# Changing a nanobody against the PAH domain of human Sin3a

Target, the PAH domain of paired amphipathic helix protein Sin3a: QRLKVEDALSYLDQVKLQFGSQPQVYNDFLDIMKEFKSQSIDTPGVISRVSQLFKGHPDLIMGFNTFLPPG

Starting nanobody: QVQLVETGGGLVQPGGSLRLSCTASGFLIRYNIMRWVRQAPGKGLEWLSGIFVYIDLITYADSVKGRFTISRDNAKNTLYLQMNSLQPDDTAVYFCAAFDNVGGGLGGGGGGETYWGQGTQVTVSS

The site was mostly helical. It combined hydrophobic target residues (V5, L9, L12, L17, Y26, L30, M33) with acidic ones (E6, D13, D31), basic ones (R2, K16, K34, K37) and a loop at F19–S21.

All structures here were modeled, and the binding outcomes were predicted from them rather than measured. Numbering is sequential along each chain, not by an antibody scheme, and residues belong to the binder unless marked as the target's. Each mutant was made from the working design, the best so far. At first this was the starting nanobody, which could not be reliably placed on the target.

## N32→L + F99→I

Neither N32 in CDR1 nor F99 in CDR3 had assignable contacts. The predicted outcome for engagement of the target was no change. Placement remained uncertain with the two aliphatic replacements, and they were dropped.

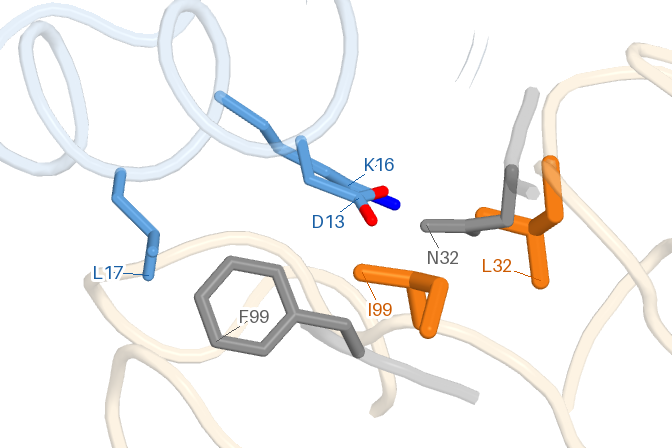
N32→L + F99→I is shown near target D13, K16 and L17, with old side chains gray, new ones orange and target residues blue. Each close-up shows one of several predicted models, with close polar atoms joined by dashes; only those that persist from model to model count as bonds in the text.

## N101→F + V102→G

These CDR3 neighbors also had no known partners. The variant was predicted to bind as poorly as the start. Adding a ring and removing the adjacent side chain left the pose unresolved, and neither change was kept.

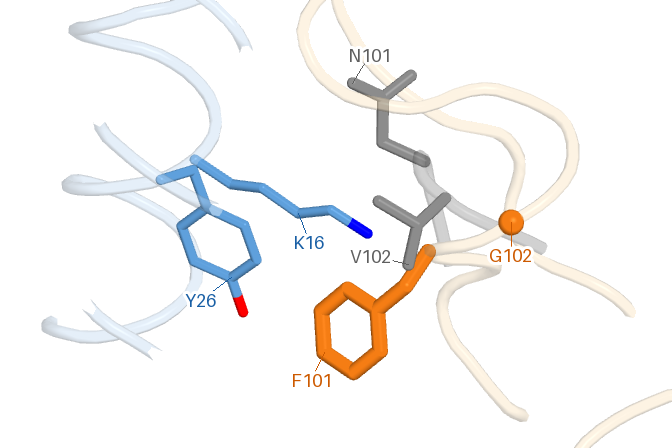
N101→F + V102→G appears near target K16 and Y26, with the old binder overlaid on the new pose.

## Y54→E + I58→V

In CDR2, an aromatic residue became acidic and an isoleucine was shortened, again without known contacts. The takeaway was that predicted binding stayed poor. No dependable pose emerged, so the start remained the working design.

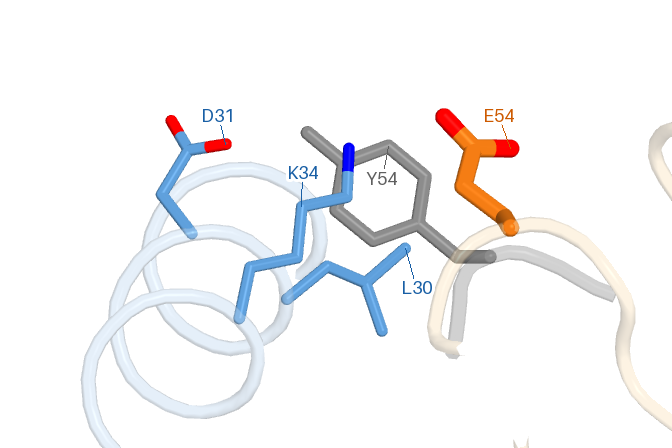
Y54→E is shown with target L30, D31 and K34.

## F52→L + I55→L

Two other CDR2 residues with undefined contacts became leucines. The predicted outcome was an improvement, and this became the working design. L55 packed against target L30, M33 and K34, while L52 grazed target L9, L12, Y26 and L30. Leucine's shape may have suited this largely hydrophobic surface, though the changes were not separated.

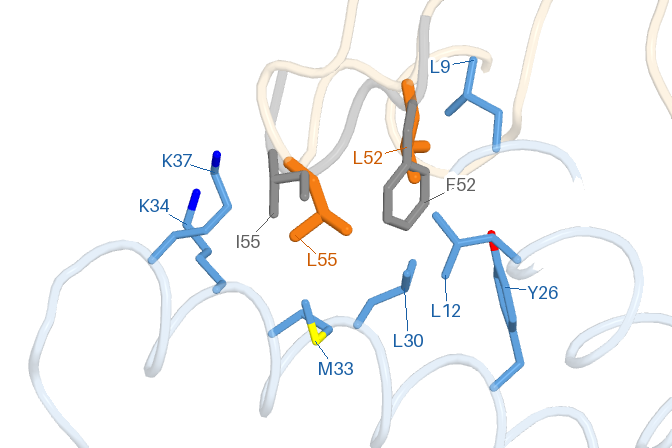
F52→L + I55→L is shown with target L9, L12, Y26, L30, M33 and K34.

## N101→Y + L106→G

In CDR3, N101 lay against target K16 and G20 and hydrogen-bonded to that lysine's backbone, while L106 had no lasting contact. The variant was predicted to bind better, and both changes were kept. Y101 rested on target L17 and G20, and G106 stayed free. L55 lost target L30, and F99 lost target L17. The ring may have covered more surface, or glycine may have relaxed the loop.

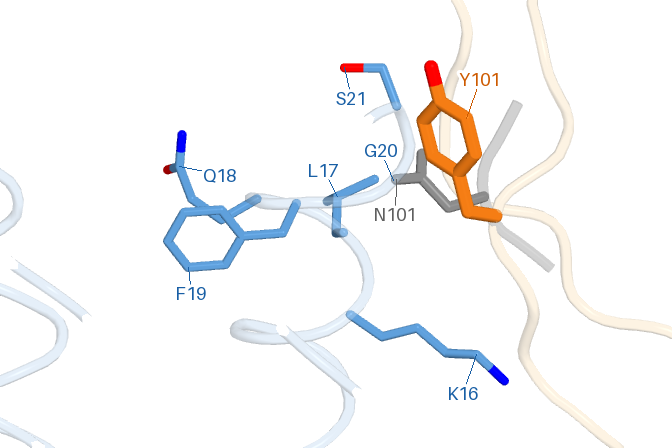
N101→Y is shown beside target K16 through S21.

## L57→I + D100→V

L57 in CDR2 touched target L9, and D100 in CDR3 formed a salt bridge with target K16. Predicted binding held steady, and the working design stayed. I57 retained its contact, whereas V100 only brushed the lysine. The bridge may have been dispensable, or offset by new contacts such as a hydrogen bond from T59 to target D7.

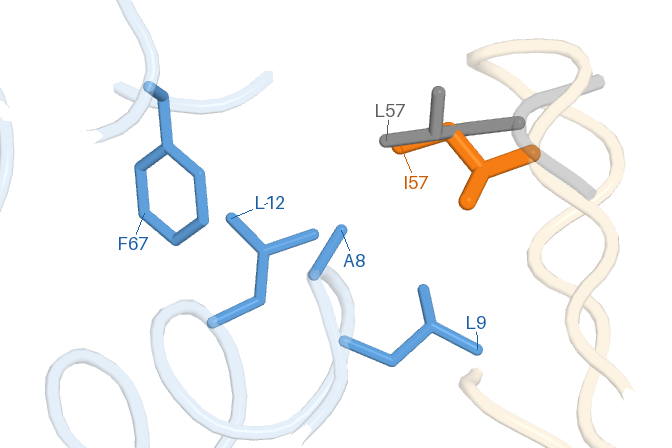
L57→I is shown with target A8, L9, L12 and F67.

## I33→M + Y54→W

I33 in CDR1 packed against target L9 and L12. Y54 lay on target L30 and K34 and hydrogen-bonded to target D31. The predicted outcome was a large loss, and the mutant was discarded. It had no reliable pose, so crowding by the longer or bulkier side chain was only a possible explanation.

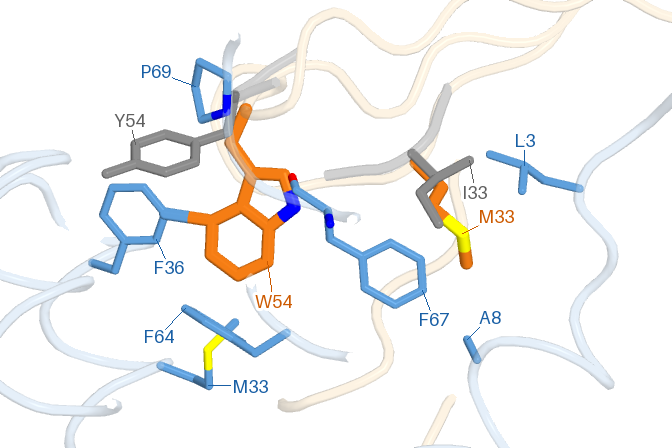
I33→M + Y54→W appears near target A8, M33, F36 and F67, with the old binder overlaid on the new pose.

## Y54→E + L55→I

Y54 contacted target L30, D31 and K34, while L55 touched target M33 and K34 and made a backbone hydrogen bond to target K37. The variant was predicted to bind worse and was dropped. E54 gained a salt bridge with target K34 but lost the tyrosine's other partners. I55 kept the leucine's contacts, yet I33 and L57 lost target L9, suggesting a shifted fit.

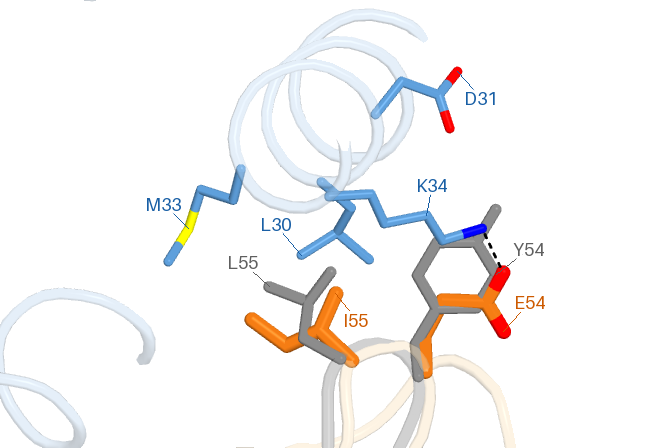
Y54→E + L55→I is shown with target L30, D31, M33 and K34.

## L52→W + Y54→D

L52 rested on target L12, and Y54 contacted target L30, D31 and K34. Predicted binding deteriorated sharply, and neither change was kept. The binder could no longer be placed with confidence. Tryptophan may have been too large, or aspartate may have been repelled by target D31.

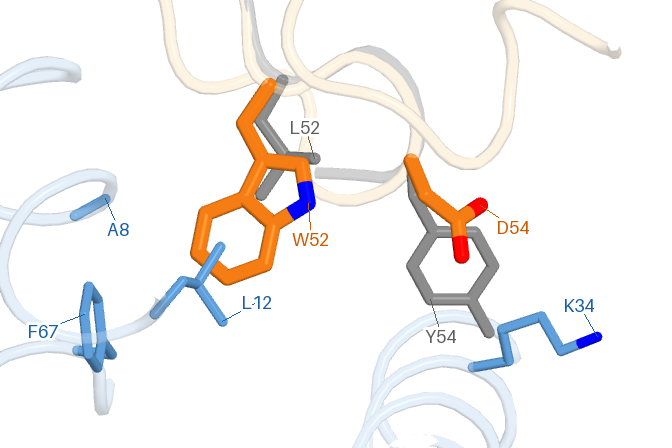
L52→W + Y54→D appears near target A8, L12, K34 and F67, with the old binder overlaid on the new pose.

## L57→I

L57, which packed against target L9, was changed alone. The predicted outcome was probably a loss, so leucine stayed. I57 only skimmed target L9, M33 and K37. Branching nearer the backbone may have fitted less well, in which case D100→V might earlier have masked the cost.

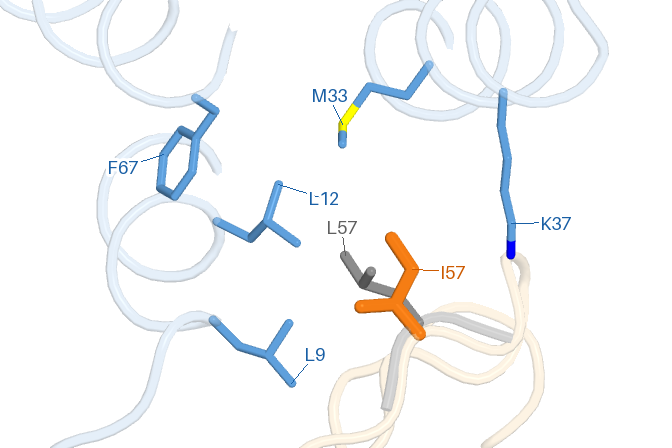
L57→I is shown with target L9, L12, M33, K37 and F67.

## I33→T

I33 sat against target L9 and L12. The variant was predicted to bind better and became the working design. T33 kept both contacts and added packing and a hydrogen bond with target D13, while L55 regained target L30. Threonine likely suited this boundary by offering a methyl group to the leucines and a hydroxyl to the acid.

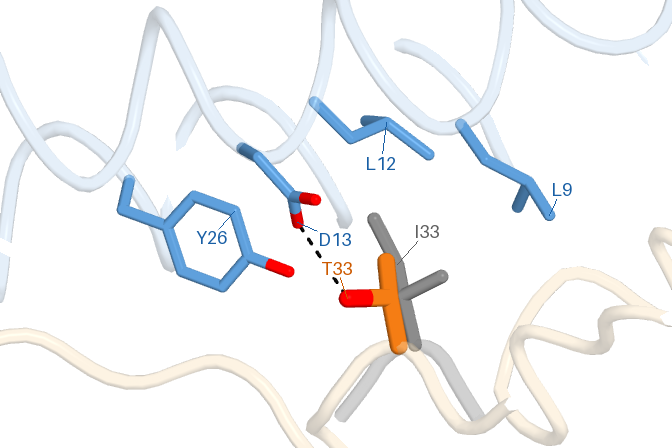
I33→T is shown with target L9, L12, D13 and Y26.

## D100→A + G112→A

In CDR3, D100 formed its salt bridge with target K16, and G112 grazed target L17. Predicted binding improved, and both alanines were carried forward. A100 scarcely reached target K16, but A112 and Y101 now packed against that lysine, and F99 made a backbone hydrogen bond to it. These gains may have outweighed the lost bridge and some lost packing by L52 and L55.

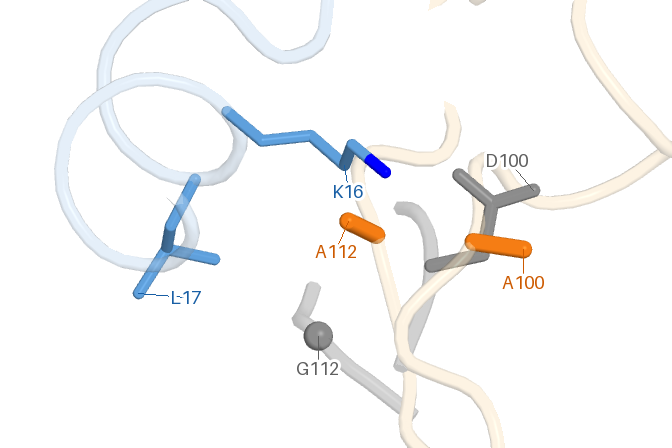
D100→A + G112→A is shown with target K16 and L17.

## T33→I + Y101→F

T33 contacted target L9, L12 and D13, while Y101 lay on target K16, G20, P23 and Y26. The predicted outcome was a loss, and both changes were dropped. F101 kept the same partners, but I33 lost target D13, and R35 lost its salt bridge to target E6. Given the earlier result for I33→T alone, position 33 was the likelier cause.

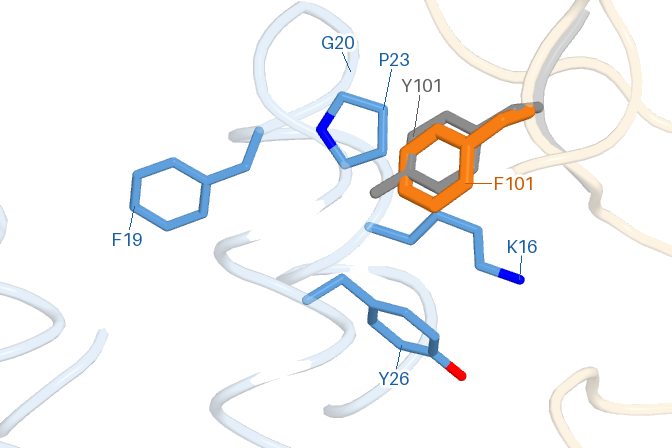
Y101→F is shown with target K16, F19, G20, P23 and Y26.

## F99→L

F99 packed against target D13, K16 and L17, with a backbone hydrogen bond to the lysine. The variant was predicted to bind about as well, and F99 stayed. L99 preserved all these contacts, suggesting that an aromatic ring was not essential here.

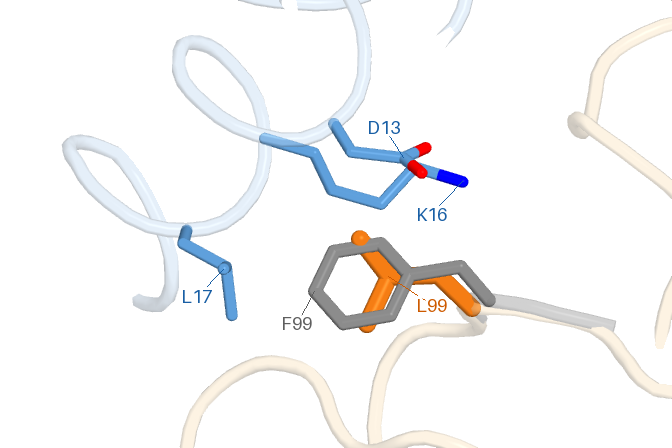
F99→L is shown with target D13, K16 and L17.

## Y54→E

Y54 lay on target L30 and K34, with hydrogen bonds to target D31 and K34. The takeaway was that predicted binding held steady, and tyrosine stayed. E54 formed a salt bridge with target K34, perhaps compensating for the lost contacts. This pointed to L55→I as the cost in the earlier pair, although the working design had changed since.

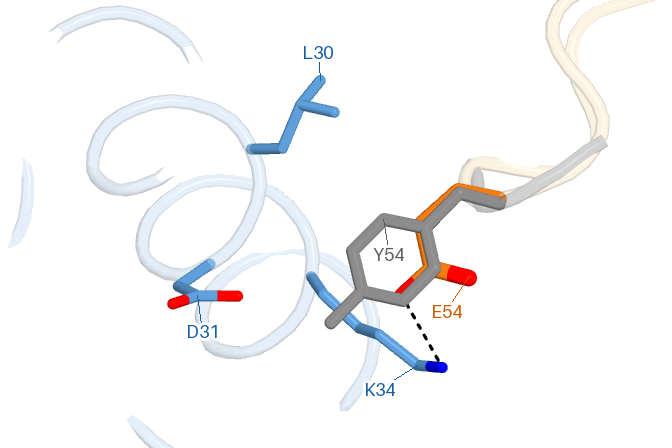
Y54→E is shown beside target L30, D31 and K34.

## N32→M + R35→H

In CDR1, N32 hydrogen-bonded to target K16, and R35 formed salt bridges with target E6 and D13. The predicted outcome was a large loss, and the mutant was discarded. No trustworthy pose remained. Histidine, shorter and mostly neutral, probably could not span both acids, but losing the asparagine may also have mattered.

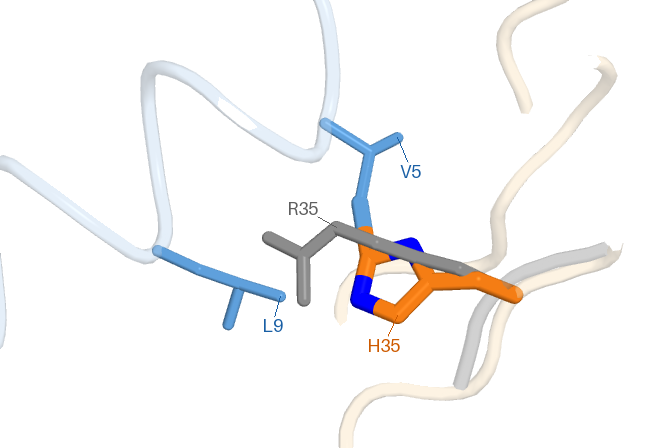
R35→H appears near target V5 and L9, with the old binder overlaid on the new pose.

## The overall best design and the target's preferences

The best design carried I33→T + F52→L + I55→L + D100→A + N101→Y + L106→G + G112→A. It was predicted to bind far better than the start, with moderate confidence in the modeled interface.

Its sequence: QVQLVETGGGLVQPGGSLRLSCTASGFLIRYNTMRWVRQAPGKGLEWLSGILVYLDLITYADSVKGRFTISRDNAKNTLYLQMNSLQPDDTAVYFCAAFAYVGGGGGGGGGAETYWGQGTQVTVSS

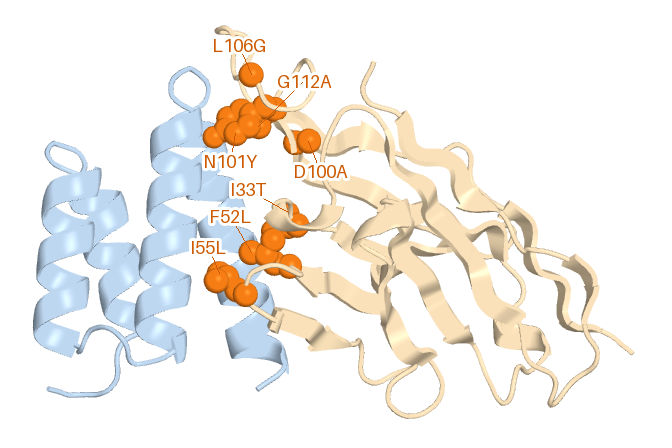
The whole final complex is shown with the target pale blue, the binder pale orange and side chains that differ from the start as orange spheres.

The predictions favored hydrophobic packing bordered by matched polar groups. In CDR1, that meant threonine at 33, where target L9 and L12 met target D13, along with arginine at 35 for the target's acids and asparagine at 32 for target K16. In CDR2, they favored leucines at 52, 55 and 57, with L55 on target M33 and K34 and L57 on target L9. Position 54 accepted tyrosine or glutamate.

In CDR3, they favored packing around target K16, using phenylalanine or leucine at 99, tyrosine at 101 and alanines at 100 and 112, with no need for a salt bridge from 100.

The predictions argued against isoleucine at 33 and probably at 55 and 57. The changes most worth avoiding were the pairs that put tryptophan at 52 or 54 or replaced N32 and R35 together, although no single change in those pairs could be assigned the blame.